# Substitutions in a minibinder against a bacterial tyrosine phosphatase

A tryptophan in a loop is the most distinctive residue of this site on a bacterial protein-tyrosine-phosphatase. The structures and binding effects described here are computed estimates that only experiments could confirm.

Target: MAPSVLFVCLGNICRSPLAEAAFREEARRIHLDAITDSAGTGGWHVDSPPDPRAQAVALKNGVDISALRGRQVQPADYRRFTHLVAMDHDNLANLRRLAPPDATAELSLLLDHVEGRAGQAVADPYFGEDDGFDVTWADVTAGARALAAELQRRRG

Starting minibinder, 89 residues: MRDEEESEERRRIRQDIEYVFEVFKKGLEKANNPEEYERVFRRAMRKLVKRLEASGLEDFSRDGLSVSQLRSIFRRIYEAIRERKAQRQ

The binder's first helix lies against the target's Leu10, Trp44, His45, Tyr126 and Phe127, and its second helix also meets the last two. Each design is made from the best so far, the incumbent, and compared with it. All substitutions are in the binder.

## Glutamine in place of Gly27

Problem: What does a side chain add at this first-helix position?

Solution: Predicted binding is improved, and Gln27 is carried forward. Glycine makes no steady contact, whereas glutamine reaches the target's Phe127. That contact may help, as may glutamine's greater preference for helices.

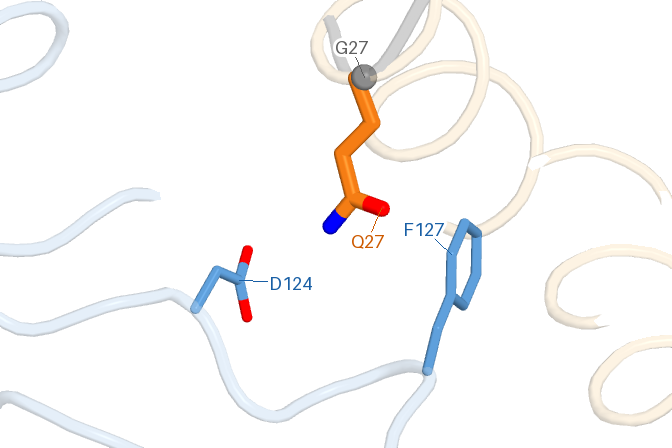
Glutamine in place of Gly27 near the target's Asp124 and Phe127, with the old side chain gray, the new one orange and target residues blue. These views use one predicted model apiece and draw its polar contacts as dashes; the text follows the consensus of the predictions, so the two can differ.

## Alanine in place of Val20, arginine in place of Lys26

Problem: How does the first helix take one smaller side chain and a different positive one?

Solution: Predicted affinity increases, so both substitutions stay. Ala20 keeps valine's contact with the target's Phe127 but gives up Tyr126. Arg26 still meets Leu10 and adds Asp90, an acidic neighbour that suits it. The binder's Glu22 also gains Leu10, while Gln27 leaves Phe127 and Arg12 loses its hydrogen bond to the target's Ser48. Neither substitution can be credited alone.

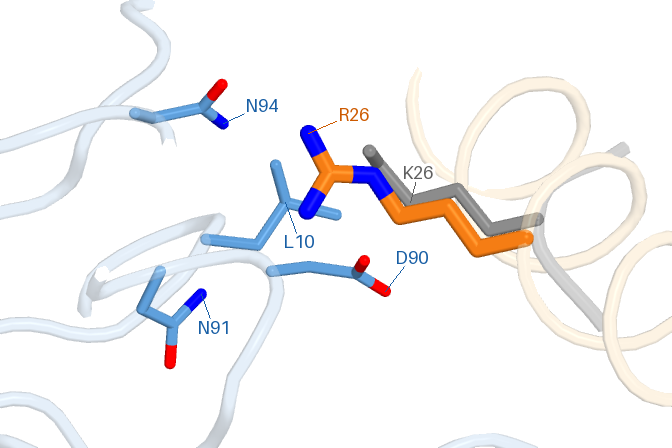
Arginine in place of Lys26, with the target's Leu10, Asp90, Asn91 and Asn94.

## Leucine in place of both Glu18 and Glu22

Problem: Can hydrophobic residues replace two first-helix glutamates?

Solution: This design is expected to be a much weaker binder, and the incumbent stands. Position 18 still only grazes the target's Trp44, and position 22 still rests against Leu10 and Trp44. The binder's Lys47 even gains a salt bridge to the target's Asp51, so the contacts leave the drop unexplained.

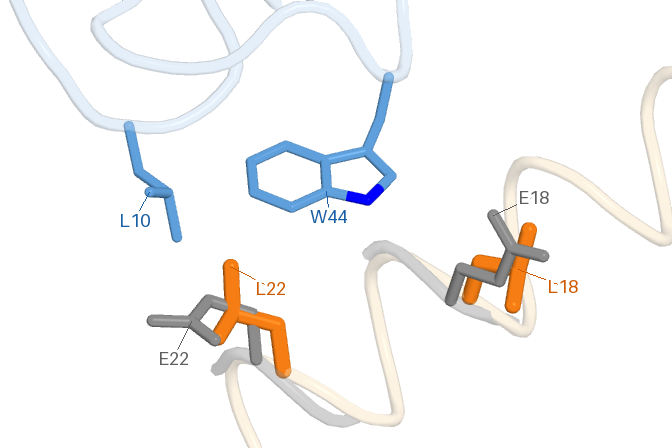
Leucines in place of Glu18 and Glu22, with the target's Leu10 and Trp44.

## Isoleucine in place of Lys47

Problem: What follows from removing this positive charge on the second helix?

Solution: Predicted binding is reduced, so Lys47 stays. Isoleucine ends a like-charge approach to the target's Arg53, but touches only Phe127, where lysine also covers Tyr126. Elsewhere, the binder's Arg26 gains a salt bridge to Asp90 and Glu22 loses Leu10. Lysine's reach may be worth more than its repulsion costs.

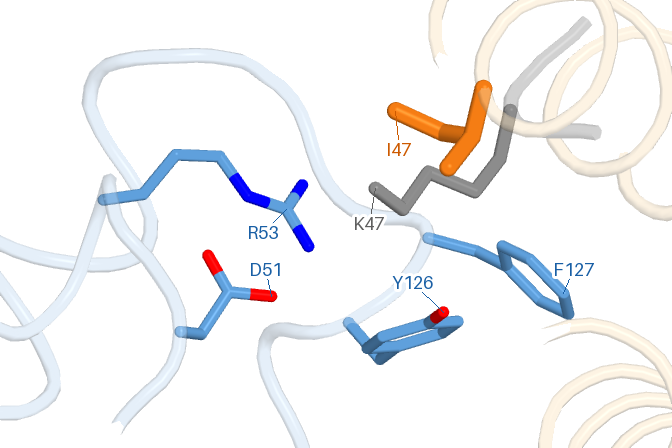
Isoleucine in place of Lys47, with the target's Asp51, Arg53, Tyr126 and Phe127.

## Glycine in place of Gln15, histidine in place of Tyr19

Problem: What happens when two residues a helical turn apart both shrink?

Solution: Predicted binding is essentially unchanged, and the incumbent remains. His19 keeps tyrosine's contacts with the target's Leu10, Trp44, His45 and Tyr126, trades Gly11 for Ile13, and hydrogen-bonds to His45. The binder's Asp16 gains a backbone hydrogen bond to Tyr126. Gly15, like glutamine, scarcely meets the target, and its tendency to loosen helices may offset these gains.

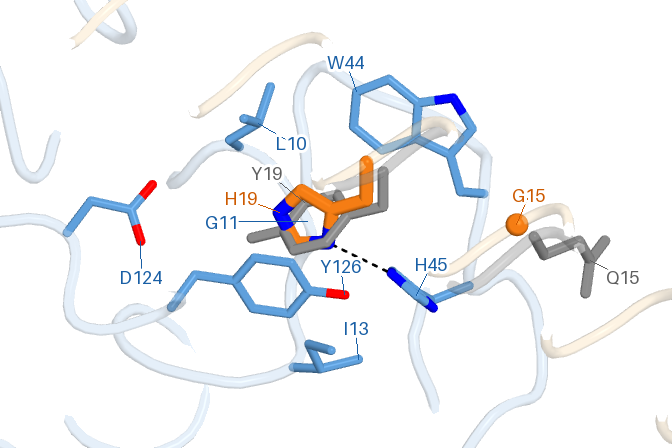
Histidine in place of Tyr19 and glycine in place of Gln15, with target residues including Ile13, Trp44, His45 and Tyr126.

## Histidine in place of Tyr19, glutamate in place of Lys50

Problem: How does the same histidine fare alongside a charge reversal on the second helix?

Solution: The design is superior by the score and becomes the incumbent. His19 again reaches the target's Ile13 and hydrogen-bonds to His45, and the Asp16 bond to Tyr126 reappears. The binder's Gln15 now rests on Trp44. A compact polar ring plausibly suits this spot. Position 50 has no steady contact before or after, but its charge could act at a distance, so the credit cannot be divided.

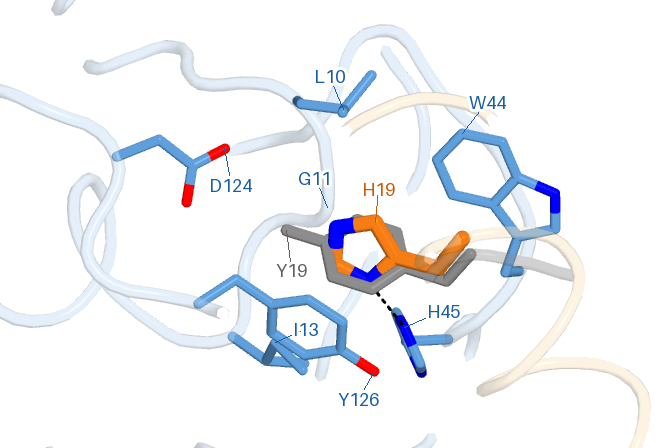
Histidine in place of Tyr19, with target residues including Leu10, Ile13, Trp44, His45 and Tyr126.

## Alanine in place of Val23

Problem: Can this first-helix valine be trimmed?

Solution: Predicted affinity decreases sharply, and valine is retained. Val23 nestles against the target's Asp124, Tyr126 and Phe127, whereas the alanine design has no reliably modelled placement. A lone methyl group probably fills too little of that space.

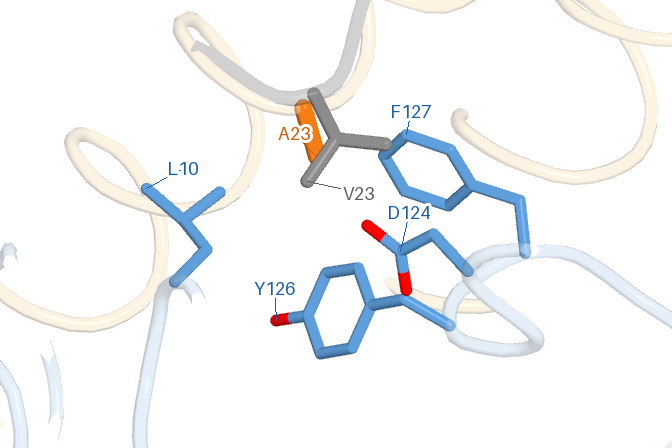
Alanine in place of Val23, with the target's Leu10, Asp124, Tyr126 and Phe127.

## Lysine in place of Val23, tyrosine in place of Arg46

Problem: What comes of adding a charge to the first helix and a ring to the second?

Solution: The pair is far inferior by the score and is dropped. Its position on the target is uncertain, so new contacts cannot be read. Arg46 only brushes the target's Phe127 and Gly128, making a long, charged residue in valine's largely aromatic niche the likelier, though unproven, cause.

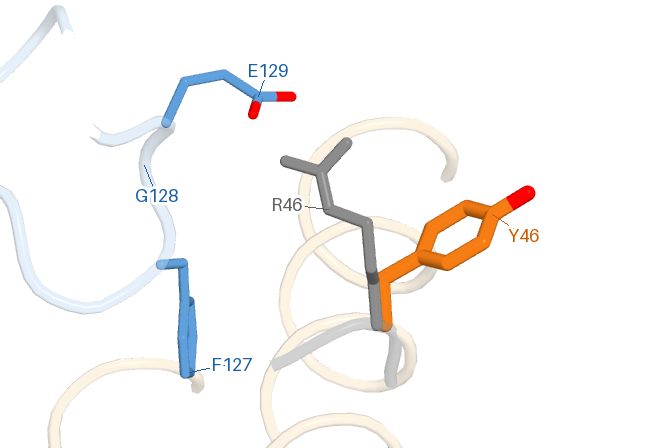
Tyrosine in place of Arg46, laid onto the earlier design's pose, with the target's Phe127, Gly128 and Glu129.

## Proline in place of Asp16

Problem: How does the first helix respond to a proline here?

Solution: A much weaker binder is expected, and Asp16 stays. The incumbent has a backbone hydrogen bond between Asp16 and the target's Tyr126, while this design settles into no dependable arrangement. Proline may distort the helix and disturb that bond.

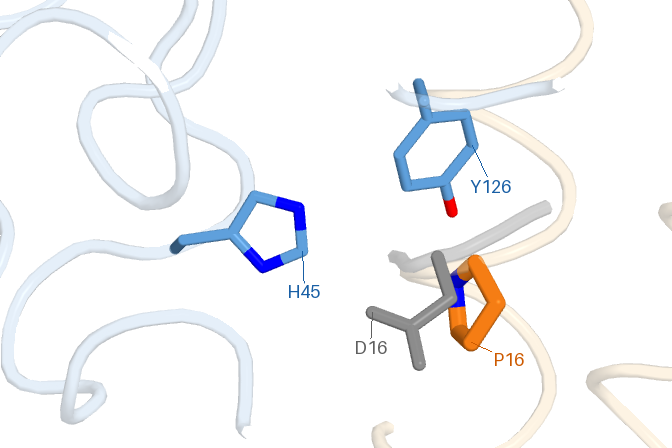
Proline in place of Asp16, with the target's His45 and Tyr126.

## Tryptophan in place of His19

Problem: Does a larger ring suit this first-helix position?

Solution: Predicted binding is greatly reduced, so histidine remains. Tryptophan touches the same target residues as the original tyrosine, losing Ile13 and the hydrogen bond to His45. The binder's Gln15 and Asp16 also lose their holds on Trp44 and Tyr126, although Arg26 forms a salt bridge to Asp90. The bulkier ring may keep the helix from seating closely.

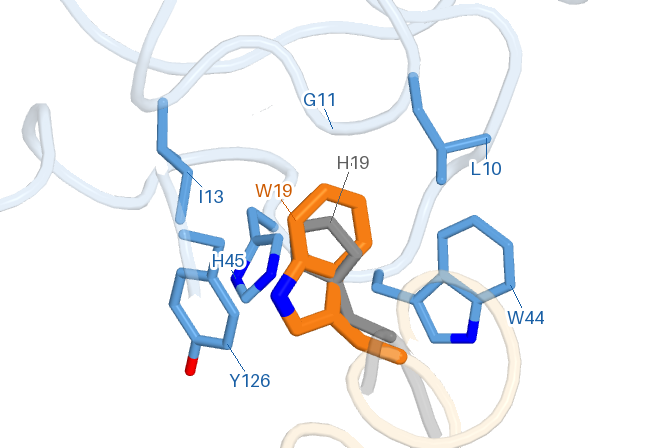
Tryptophan in place of His19, with target residues including Gly11, Ile13, Trp44, His45 and Tyr126.

## Tyrosine in place of both His19 and Glu22

Problem: What do two neighbouring tyrosines do on the first helix?

Solution: Predicted affinity decreases steeply, and neither is kept. Tyr22 meets the target's Leu10 and Trp44, just as glutamate does. Tyr19 gives up Ile13 and the hydrogen bond to His45, and the binder's Gln15 leaves Trp44 while Asp16 and Val23 leave Tyr126. The pattern resembles tryptophan's, including the Arg26 salt bridge, but either tyrosine could contribute.

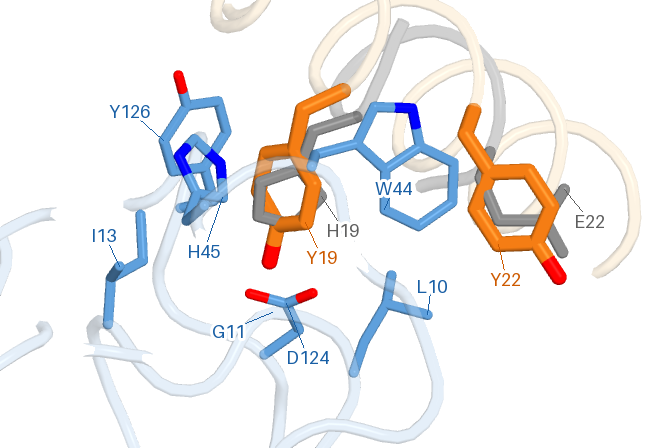
Tyrosines in place of His19 and Glu22, with target residues including Leu10, Trp44, His45 and Tyr126.

## Asparagine in place of Gln15, alanine in place of Val23

Problem: How does Ala23 fare when paired with a shorter amide two turns away?

Solution: This design is expected to be a far weaker binder, leaving the incumbent in place. Asn15 keeps contact with the target's Trp44 and adds a hydrogen bond to its backbone. Ala23, however, loses Asp124 and Tyr126, retaining only Phe127. Alanine's result on its own suggests it accounts for the decline.

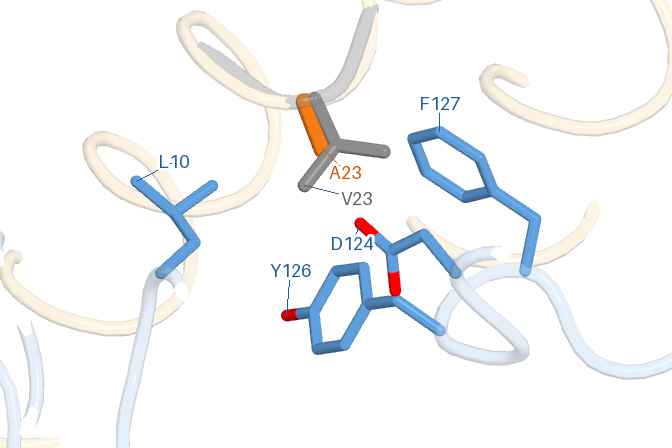
Alanine in place of Val23, with the target's Leu10, Asp124, Tyr126 and Phe127.

## Serine in place of Ala20, arginine in place of Glu22

Problem: What do an added hydroxyl and a reversed charge do to the first helix?

Solution: Predicted binding is sharply reduced, and both are discarded. Ala20 lies against the target's Phe127 and Glu22 against Leu10 and Trp44, but the new design cannot be placed with confidence. Serine may suit the aromatic ring poorly, or position 22 may favor its acid.

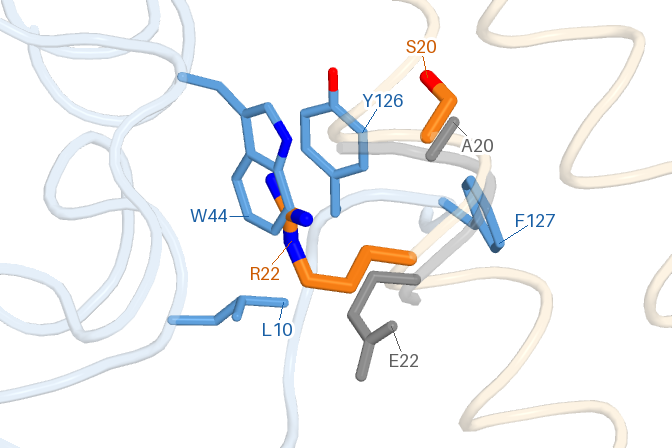
Serine in place of Ala20 and arginine in place of Glu22, laid onto the earlier design's pose, with the target's Leu10, Trp44, Tyr126 and Phe127.

## Leucine in place of Ala44

Problem: Is a larger hydrophobic residue useful at this second-helix position?

Solution: The design is inferior by the score, so alanine stays. Both residues touch the target's Phe127. The binder's Arg12 regains its hydrogen bond to Ser48 and Glu18 settles against the target's Trp44, gains that do not explain the result. Crowding near Phe127 is one possibility.

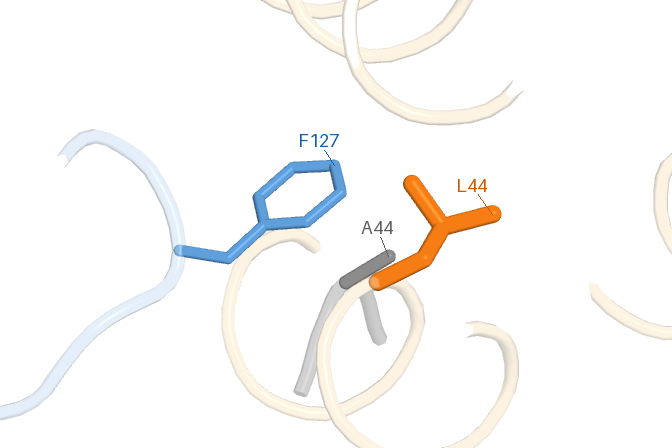
Leucine in place of the binder's Ala44, with the target's Phe127.

## Methionine in place of His19, leucine in place of Val23

Problem: How do two longer aliphatic residues serve the first helix?

Solution: Predicted affinity decreases, and the incumbent holds. Leu23 keeps valine's target partners, while Met19 loses Ile13 and the hydrogen bond to His45. The binder's Asp16 loses its bond to Tyr126, and Arg26 leaves Leu10. The missing polar links may matter, though leucine's effect is not separated.

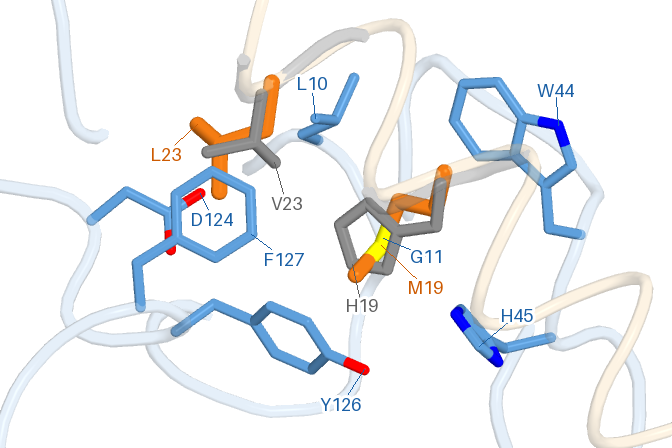
Methionine in place of His19 and leucine in place of Val23, with target residues including Leu10, His45, Tyr126 and Phe127.

## Isoleucine in place of Asp16, tryptophan in place of Glu18

Problem: Can bulky hydrophobic residues replace these two first-helix acids?

Solution: Predicted binding is much reduced, and neither is adopted. Asp16 has its backbone hydrogen bond to the target's Tyr126 and Glu18 only skims Trp44, whereas the new design has no trustworthy placement. Losing aspartate, a feature shared with the proline design, could be the cause, but so could adding tryptophan.

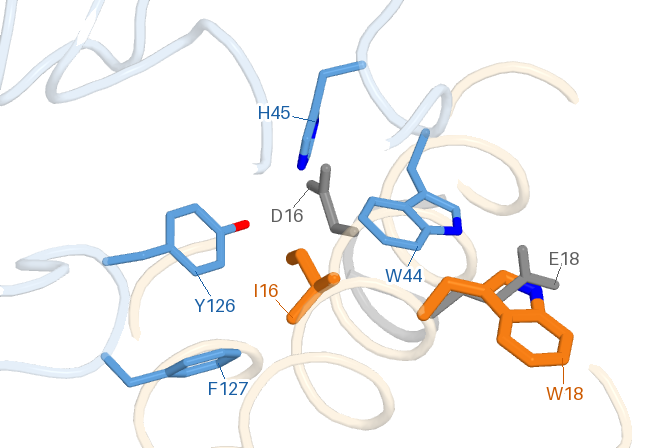
Isoleucine in place of Asp16 and tryptophan in place of Glu18, with the target's Trp44, His45, Tyr126 and Phe127.

## What this target wants from a binder

The best design carries His19, Ala20, Arg26, Gln27 and Glu50. It is expected to be a far stronger binder than the start, and its interface is modelled with confidence.

Final sequence: MRDEEESEERRRIRQDIEHAFEVFKRQLEKANNPEEYERVFRRAMRKLVERLEASGLEDFSRDGLSVSQLRSIFRRIYEAIRERKAQRQ

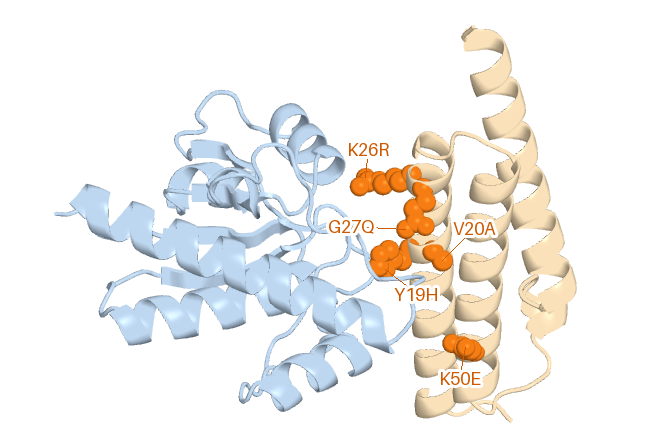
The final complex, with the target pale blue, the binder pale orange and side chains that differ from the start as orange spheres.

The predictions favor histidine at binder position 19, hydrogen-bonded to the target's His45 and flanked by Gln15 on Trp44 and Asp16 on Tyr126. Around the target's Tyr126 and Phe127, they favor a medium-sized hydrophobic valine at 23, small alanines at 20 and 44, and a long lysine at 47, with Phe24 also meeting Phe127. The binder's Arg26 and Lys30 supply positive charge beside the target's Asp90, and Glu22 lies against Leu10 and Trp44.

The predictions argue against shrinking Val23, enlarging Ala44, or introducing proline at 16, tryptophan at 19 or isoleucine at 47. Every design that replaces Glu18 or Glu22 also fares much worse, although always with a second substitution. Despite the site's many aromatic rings, the models favor close fit and well-placed polar groups over added hydrophobic bulk.